# Mutational analysis of a nanobody against an HTH arsR-type domain-containing protein

The target is an HTH arsR-type domain-containing protein, represented by this sequence: MKTHTAPQKIDVDAIHKALANPLRREILGWLKNPSEHFSDQDFPLDYGVCAGKFEGRCGLSQSTVSVHLAALQRAGLVTSKRVGQWVFFKRNEAVIQAFIEHLNAEF

The starting nanobody, numbered sequentially rather than by an antibody scheme, is: QLQLVESGGGLVQAGGSLRLSCTASGSSLAMGWFRQGPGKEREFVAVISIKSGNTYYVDSVKGRFTISRDNAKNTLYLQMNSLKSEDTAVYYCAAYVIRGGFLVIYWGKGTRVTVSS

Folding the sequences together gives this model.
């Protein structure tokens, strides 16, 4: 039975560009199991991971981490949610799955 | 653990051609080529799906580069024609693998391509 849901649209160029960088790939990996990597976050992990937690884990400046998170978000590989003055990031599983399907082409 | 070994890099005059090869030790979802020019980030060049054979190229190489694979030899190729000085880079073979529910990219050590003007 066919679904009536429209296919997930993806920006293949942006995704390939984002995935070329090893830190961006690590960020995506950490976000798959955030409780294993960010258990010290005071806010609930169901919001996502706060931008500042990536700085601590990477040992990189806020501006450097911000560039990488923006590249992932522009590619659609993560989503963000603002809660008060904090921004939280999650993996975008729909886009990631659509990219995997694009690489396989017709399962 | 997947191992990737590139070969075929070298010095070539602008307008010339080179063919890069990459032998893989295992299976993957897709294989591709990336490159890193002097002072630049590593950038995507081309990818081929192992199952379907479908290909995708960055715009700057379309019509000049052809990615292909010989399944019997487990070897990935990149035919590079009409080479330009901006194609000068270390070229990396890449394999896309699903591991523990993640997309993981394995890399070769790279092969250097220098295009002289």

All structures are computer models, and all effects on binding are predicted from them rather than measured.

## 1. S49T and F102L

Predicted binding after S49T and F102L is much weaker than in the starting design. Originally, binder Ser49 hydrogen-bonds to the backbone of target Leu103 and Asn104, while binder Phe102 rests against target Gly29 and Lys32. The variant cannot be placed reliably on the target, so its contacts are unknown, and neither mutation can be singled out. The starting design remains the parent, the best design so far and the basis for the next variant.

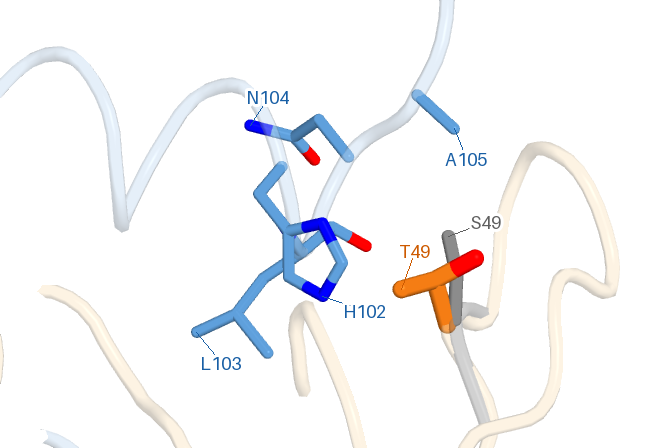
S49T overlaid on the parent's pose near target Leu103 and Asn104, with the old side chain in gray, the new one in orange and target residues in blue. Throughout, dashed lines are the polar contacts of just the one model drawn; the text goes by what most predictions agree on, which may be fewer bonds.

## 2. N54D and G100L

Given N54D and G100L, modelled binding drops. In the parent, Asn54 lies against target Ala105, and Gly100 only grazes target Lys32. No dependable arrangement emerges for the variant. A new charge beside alanine or the loss of glycine's flexibility could each be costly, but the two are not tested separately. Both mutations are discarded.

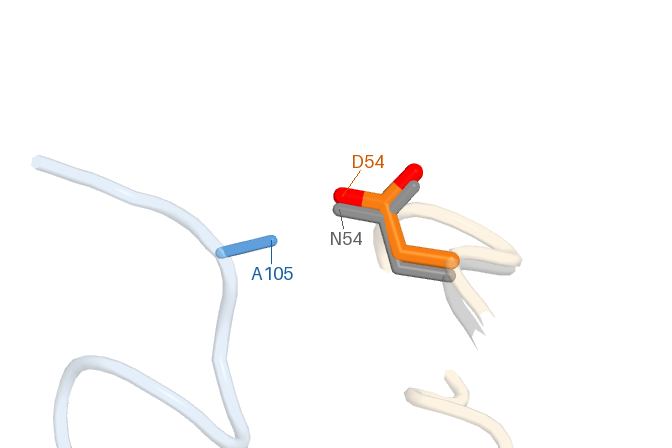
Binder mutation N54D beside target Ala105.

## 3. S52L and Y96K

In silico, S52L with Y96K should sharply lower affinity. The parent's Ser52 touches target Ala105, while its Tyr96 hydrogen-bonds to target His16 and contacts both that residue and target Leu103. A flexible, charged lysine is plausibly a poor substitute for this ring, although the variant's placement is uncertain and the new leucine may contribute. The parent is retained.

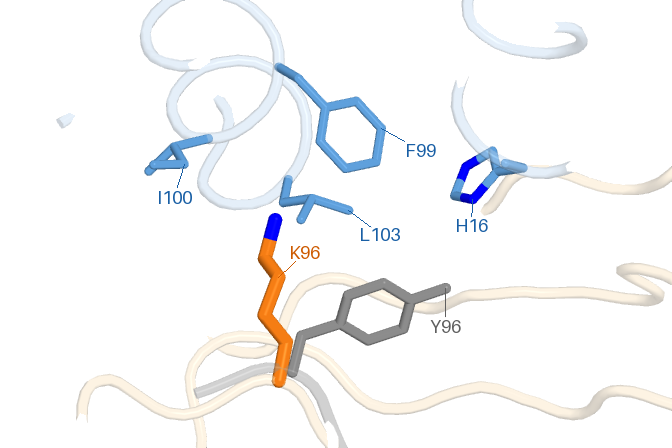
Y96K superimposed on the parent's pose, with target His16, Phe99, Ile100 and Leu103.

## 4. Y96N

Upon Y96N, the complex is predicted to form far less readily. This single mutation isolates binder Tyr96, although the model cannot settle where its replacement lies. Asparagine can still form hydrogen bonds, but probably lacks the reach and broad surface needed to span target His16 and Leu103. The tyrosine stays.

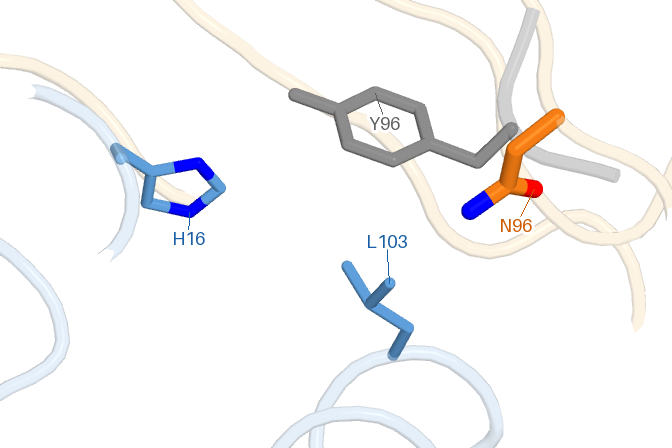
Y96N laid onto the parent's pose beside target His16 and Leu103.

## 5. L103I and I105Q

With L103I and I105Q, the binder's computed hold on the target loosens. In the parent, Leu103 meets target Phe99, and Ile105 lies along target Arg25. One mutation moves a side-chain branch and the other introduces a polar amide, so either might disturb close packing. Without a trustworthy model of the variant complex, the cause remains open, and neither is kept.

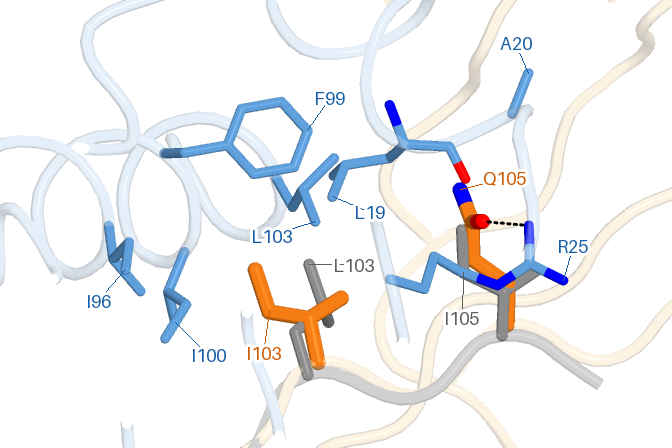
L103I and I105Q among target residues including Leu19, Arg25, Phe99 and Ile100.

## 6. F102D

In comparison to the parent, the binder carrying F102D shows a large predicted gain in affinity. Binder Phe102 offers only nonpolar contact to target Gly29 and Lys32. Asp102 still touches that lysine and forms salt bridges with both target Lys32 and Arg91. This positively charged patch appears better served by a carboxylate than by an aromatic ring. The variant becomes the parent.

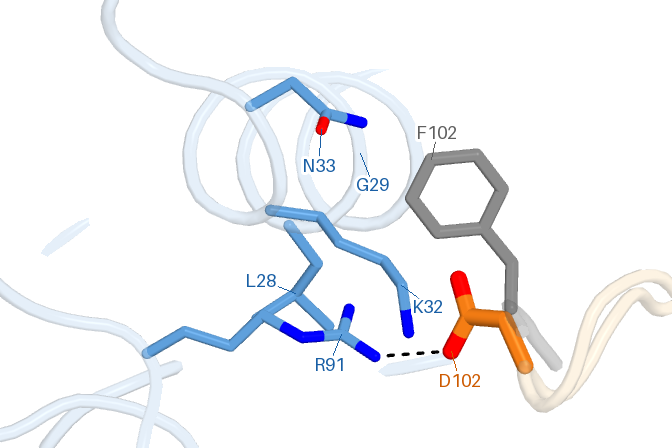
F102D with target Gly29, Lys32 and Arg91.

## 7. Y56W and D102P

Binding after Y56W and D102P is expected to be much weaker. The parent's Tyr56 contacts target Val12, Asp13 and His16, with a hydrogen bond to the aspartate. The variant has no reliable bound geometry, but proline cannot reproduce the salt bridges of binder Asp102. That loss is a likely cost, and the bulk of tryptophan may add another. The parent is unchanged.

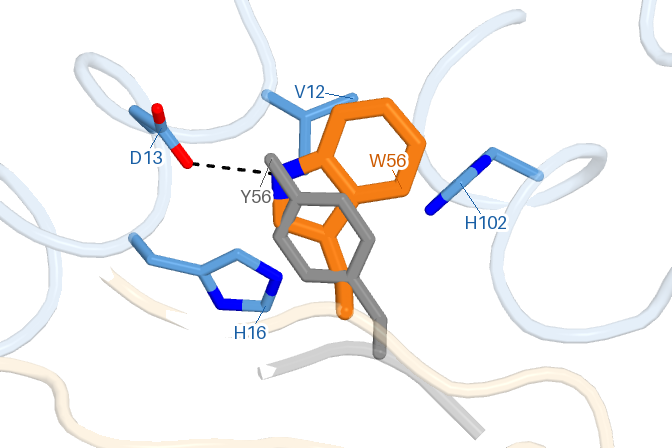
Y56W near target Val12, Asp13 and His16.

## 8. V47F

Given V47F, predicted binding drops steeply. Binder Val47 touches target His16, and the larger phenylalanine also reaches target His102 and Leu103. Meanwhile, binder Tyr56 loses its contact with target His16. The ring may crowd its surroundings, which would explain why a wider reach does not give a better fit. Valine is retained.

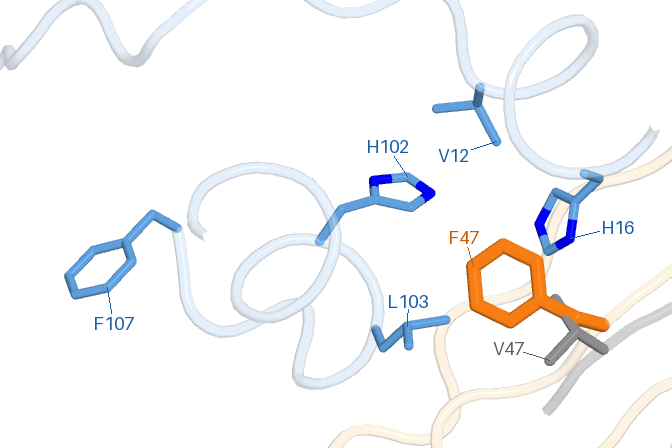
V47F with target His16, His102 and Leu103.

## 9. Y96H and L103R

In silico, Y96H and L103R together should greatly reduce affinity. In the parent, Tyr96 leans on target Leu103, and the binder's own Leu103 sits against target Phe99, Ile100 and Leu103. A smaller, more polar ring and a charged arginine both seem ill suited to this hydrophobic helix face, though the variant's position is too uncertain to confirm either explanation. Both are set aside.

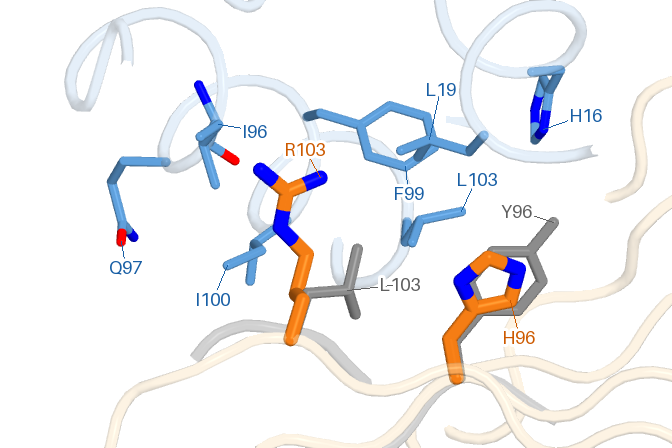
L103R and Y96H overlaid on the parent's pose, with target His16, Phe99, Ile100 and Leu103.

## 10. L103I

Upon L103I alone, the modelled complex forms much less readily. Binder Ile103 keeps the contacts with target Phe99 and Ile100 but no longer reaches target Leu103. Contacts gained elsewhere, between binder Tyr96 and target His16 and between binder Ile105 and target Arg25, do not compensate. Because the two side chains are isomers, the result suggests that shape matters here as well as hydrophobicity. Leucine stays.

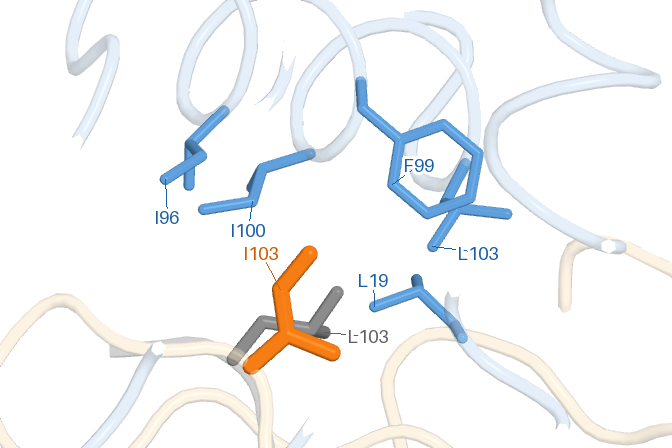
Binder mutation L103I facing target Phe99, Ile100 and Leu103.

## 11. L103F

With L103F, the binder's hold is predicted to loosen. The new ring retains target Phe99 and Ile100 and adds target Leu19, but it too gives up target Leu103. The penalty is smaller than for isoleucine, yet both results suggest that leucine fits this surface more closely than either hydrophobic alternative. The mutation is not adopted.

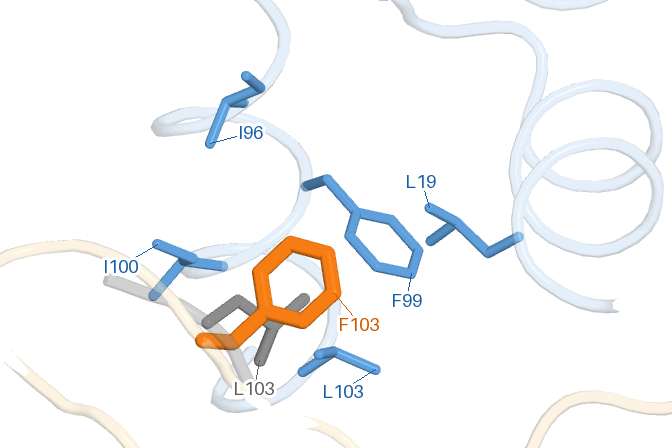
Binder mutation L103F with target Leu19, Phe99, Ile100 and Leu103.

## 12. Y56S

Relative to the parent, the binder carrying Y56S shows a gain in computed affinity. Binder Ser56 only skims target Val12, Asp13 and His16, without tyrosine's hydrogen bond, and binder Ser49 loses its bond to the backbone of target Leu103. However, binder Lys51 now contacts and hydrogen-bonds to target Asn104, and the backbones of binder Ser52 and target Ala105 share a hydrogen bond. The smaller residue may let the neighbouring loop settle more favorably. This variant is the new parent.

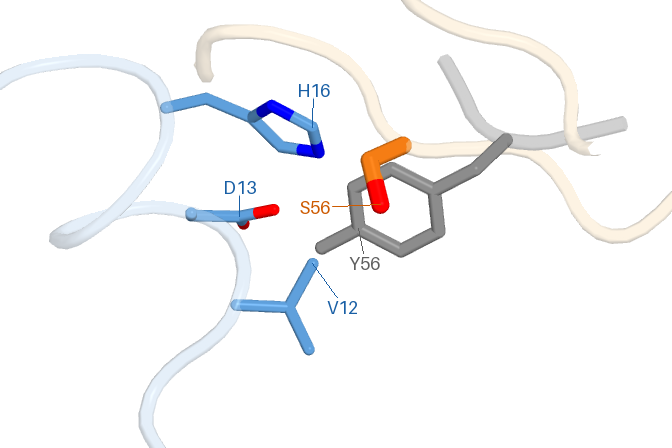
Y56S beside target Val12, Asp13 and His16.

## 13. S49T and S52R

Given S49T and S52R, predicted binding rises. Binder Thr49 rests against target Leu103, which the serine only brushed. Binder Arg52 exchanges serine's backbone bond to target Ala105 for hydrogen bonds to target His102 and the backbone of target Phe107, and lies along target Ala105, Glu106 and Phe107. Binder Lys51 also gains a salt bridge with target Glu106. This comparison alone cannot apportion the benefit, and both mutations pass into the parent.

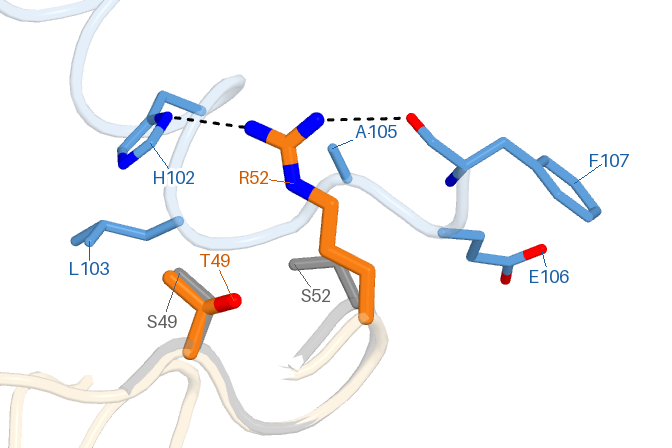
S52R and S49T with target His102, Leu103, Ala105, Glu106 and Phe107.

## 14. R52G and D102L

In silico, R52G with D102L should lower affinity. Binder Gly52 makes only a backbone hydrogen bond to target Ala105, and binder Leu102 touches target Gly29 instead of bridging target Lys32 and Arg91. Binder Lys51 and Leu103 lose target Glu106 and Ile100, respectively, while binder Ile105 shifts from target Leu19 to Arg25. Lost charge pairing is a plausible cause, although the mutations are not separated here. The parent stands.

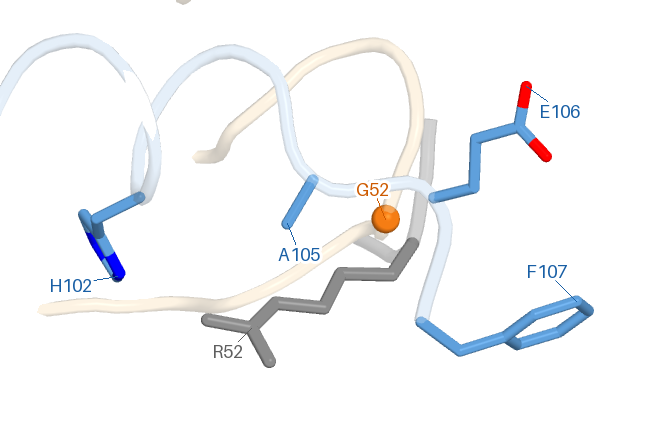
R52G near target His102, Ala105, Glu106 and Phe107.

## 15. R52S

Upon R52S, the complex is expected to form about as readily as before. Binder Ser52 keeps contact with target Phe107, but arginine's hydrogen bonds disappear, as does the salt bridge between binder Lys51 and target Glu106. These interactions apparently bring little net benefit, which points to binder Thr49 as the likelier source of the gain in variant 13. With no improvement, the parent keeps Arg52.

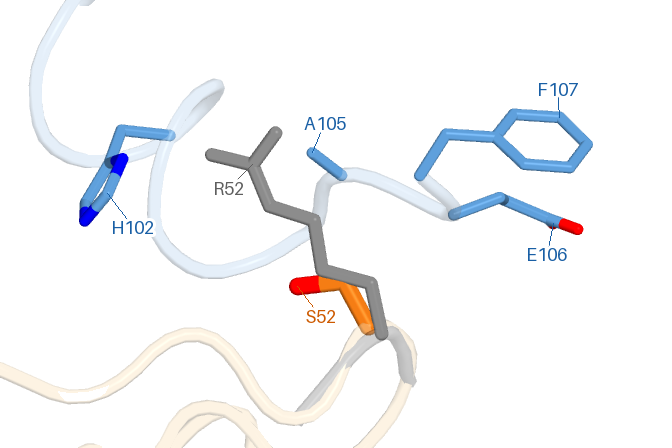
R52S alongside target His102, Ala105, Glu106 and Phe107.

## 16. I98D

With I98D, the modelled hold on the target loosens. Both the old and new side chains touch target Ile100, so the contacts alone do not explain the loss. A carboxylate against a nonpolar residue probably sheds water without gaining a compensating partner. Isoleucine is retained.

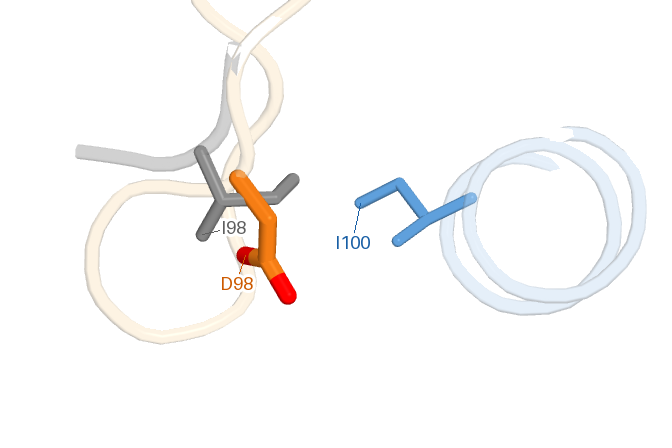
I98D next to target Ile100.

## 17. I98M

Compared with the parent, the binder carrying I98M shows essentially no change in predicted affinity. Methionine preserves the contact with target Ile100. Elsewhere, binder Asn54 meets target His102 and the backbone of binder Gly101 hydrogen-bonds to target Lys32, while binder Ile105 leaves target Leu19. Taken with I98D, this suggests that nonpolar character matters more here than exact shape. The parent is kept.

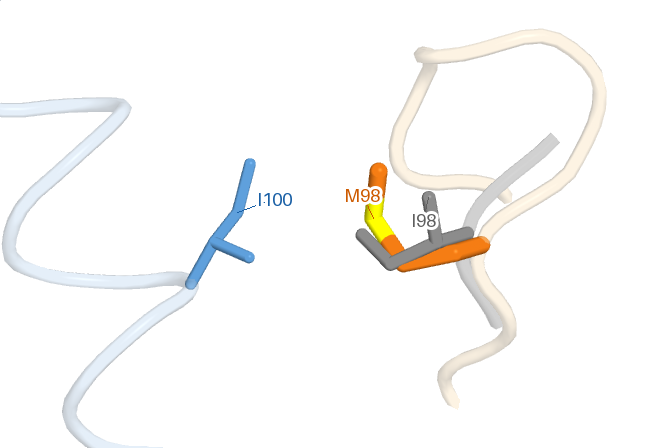
I98M next to target Ile100.

## The best design and what the target favors

Variant 13 is the best design overall, carrying S49T, S52R, Y56S and F102D. It is predicted to bind far better than the starting nanobody, and its interface is modelled with confidence.

Its sequence is: QLQLVESGGGLVQAGGSLRLSCTASGSSLAMGWFRQGPGKEREFVAVITIKRGNTSYVDSVKGRFTISRDNAKNTLYLQMNSLKSEDTAVYYCAAYVIRGGDLVIYWGKGTRVTVSS

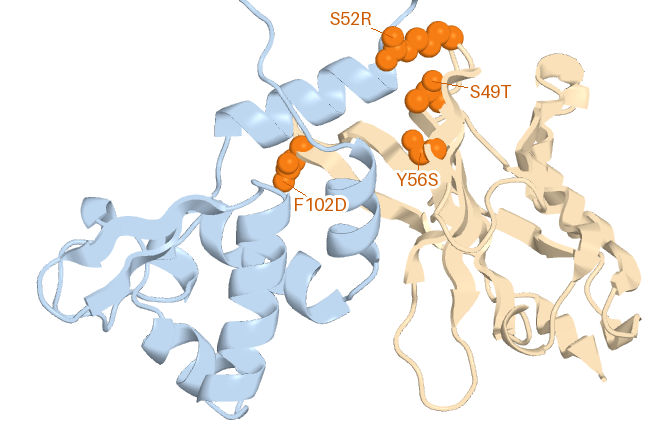
The whole final complex, with the target in pale blue, the binder in pale orange and the side chains that differ from the start as orange spheres.

The predictions favor a closely fitted hydrophobic centre against target Phe99, Ile100 and Leu103. Among the residues tried, binder position 103 prefers leucine, position 96 prefers tyrosine, which also hydrogen-bonds to target His16, and position 98 accepts isoleucine or methionine. Beside this centre, aspartate at binder position 102 pairs with target Lys32 and Arg91 and gives the largest predicted gain.

Elsewhere on the binder, the models favor compact side chains: valine at 47 against target His16, probably threonine at 49 against target Leu103, and serine at 56, which hydrogen-bonds to target Asp13 in the final model. Binder position 52 does about equally well with arginine or serine. The binder changes that the predictions discourage are aromatic bulk at 47 or 56, a small polar residue at 96, a negative charge at 98, loss of the carboxylate at 102, and even conservative replacement of the leucine at 103.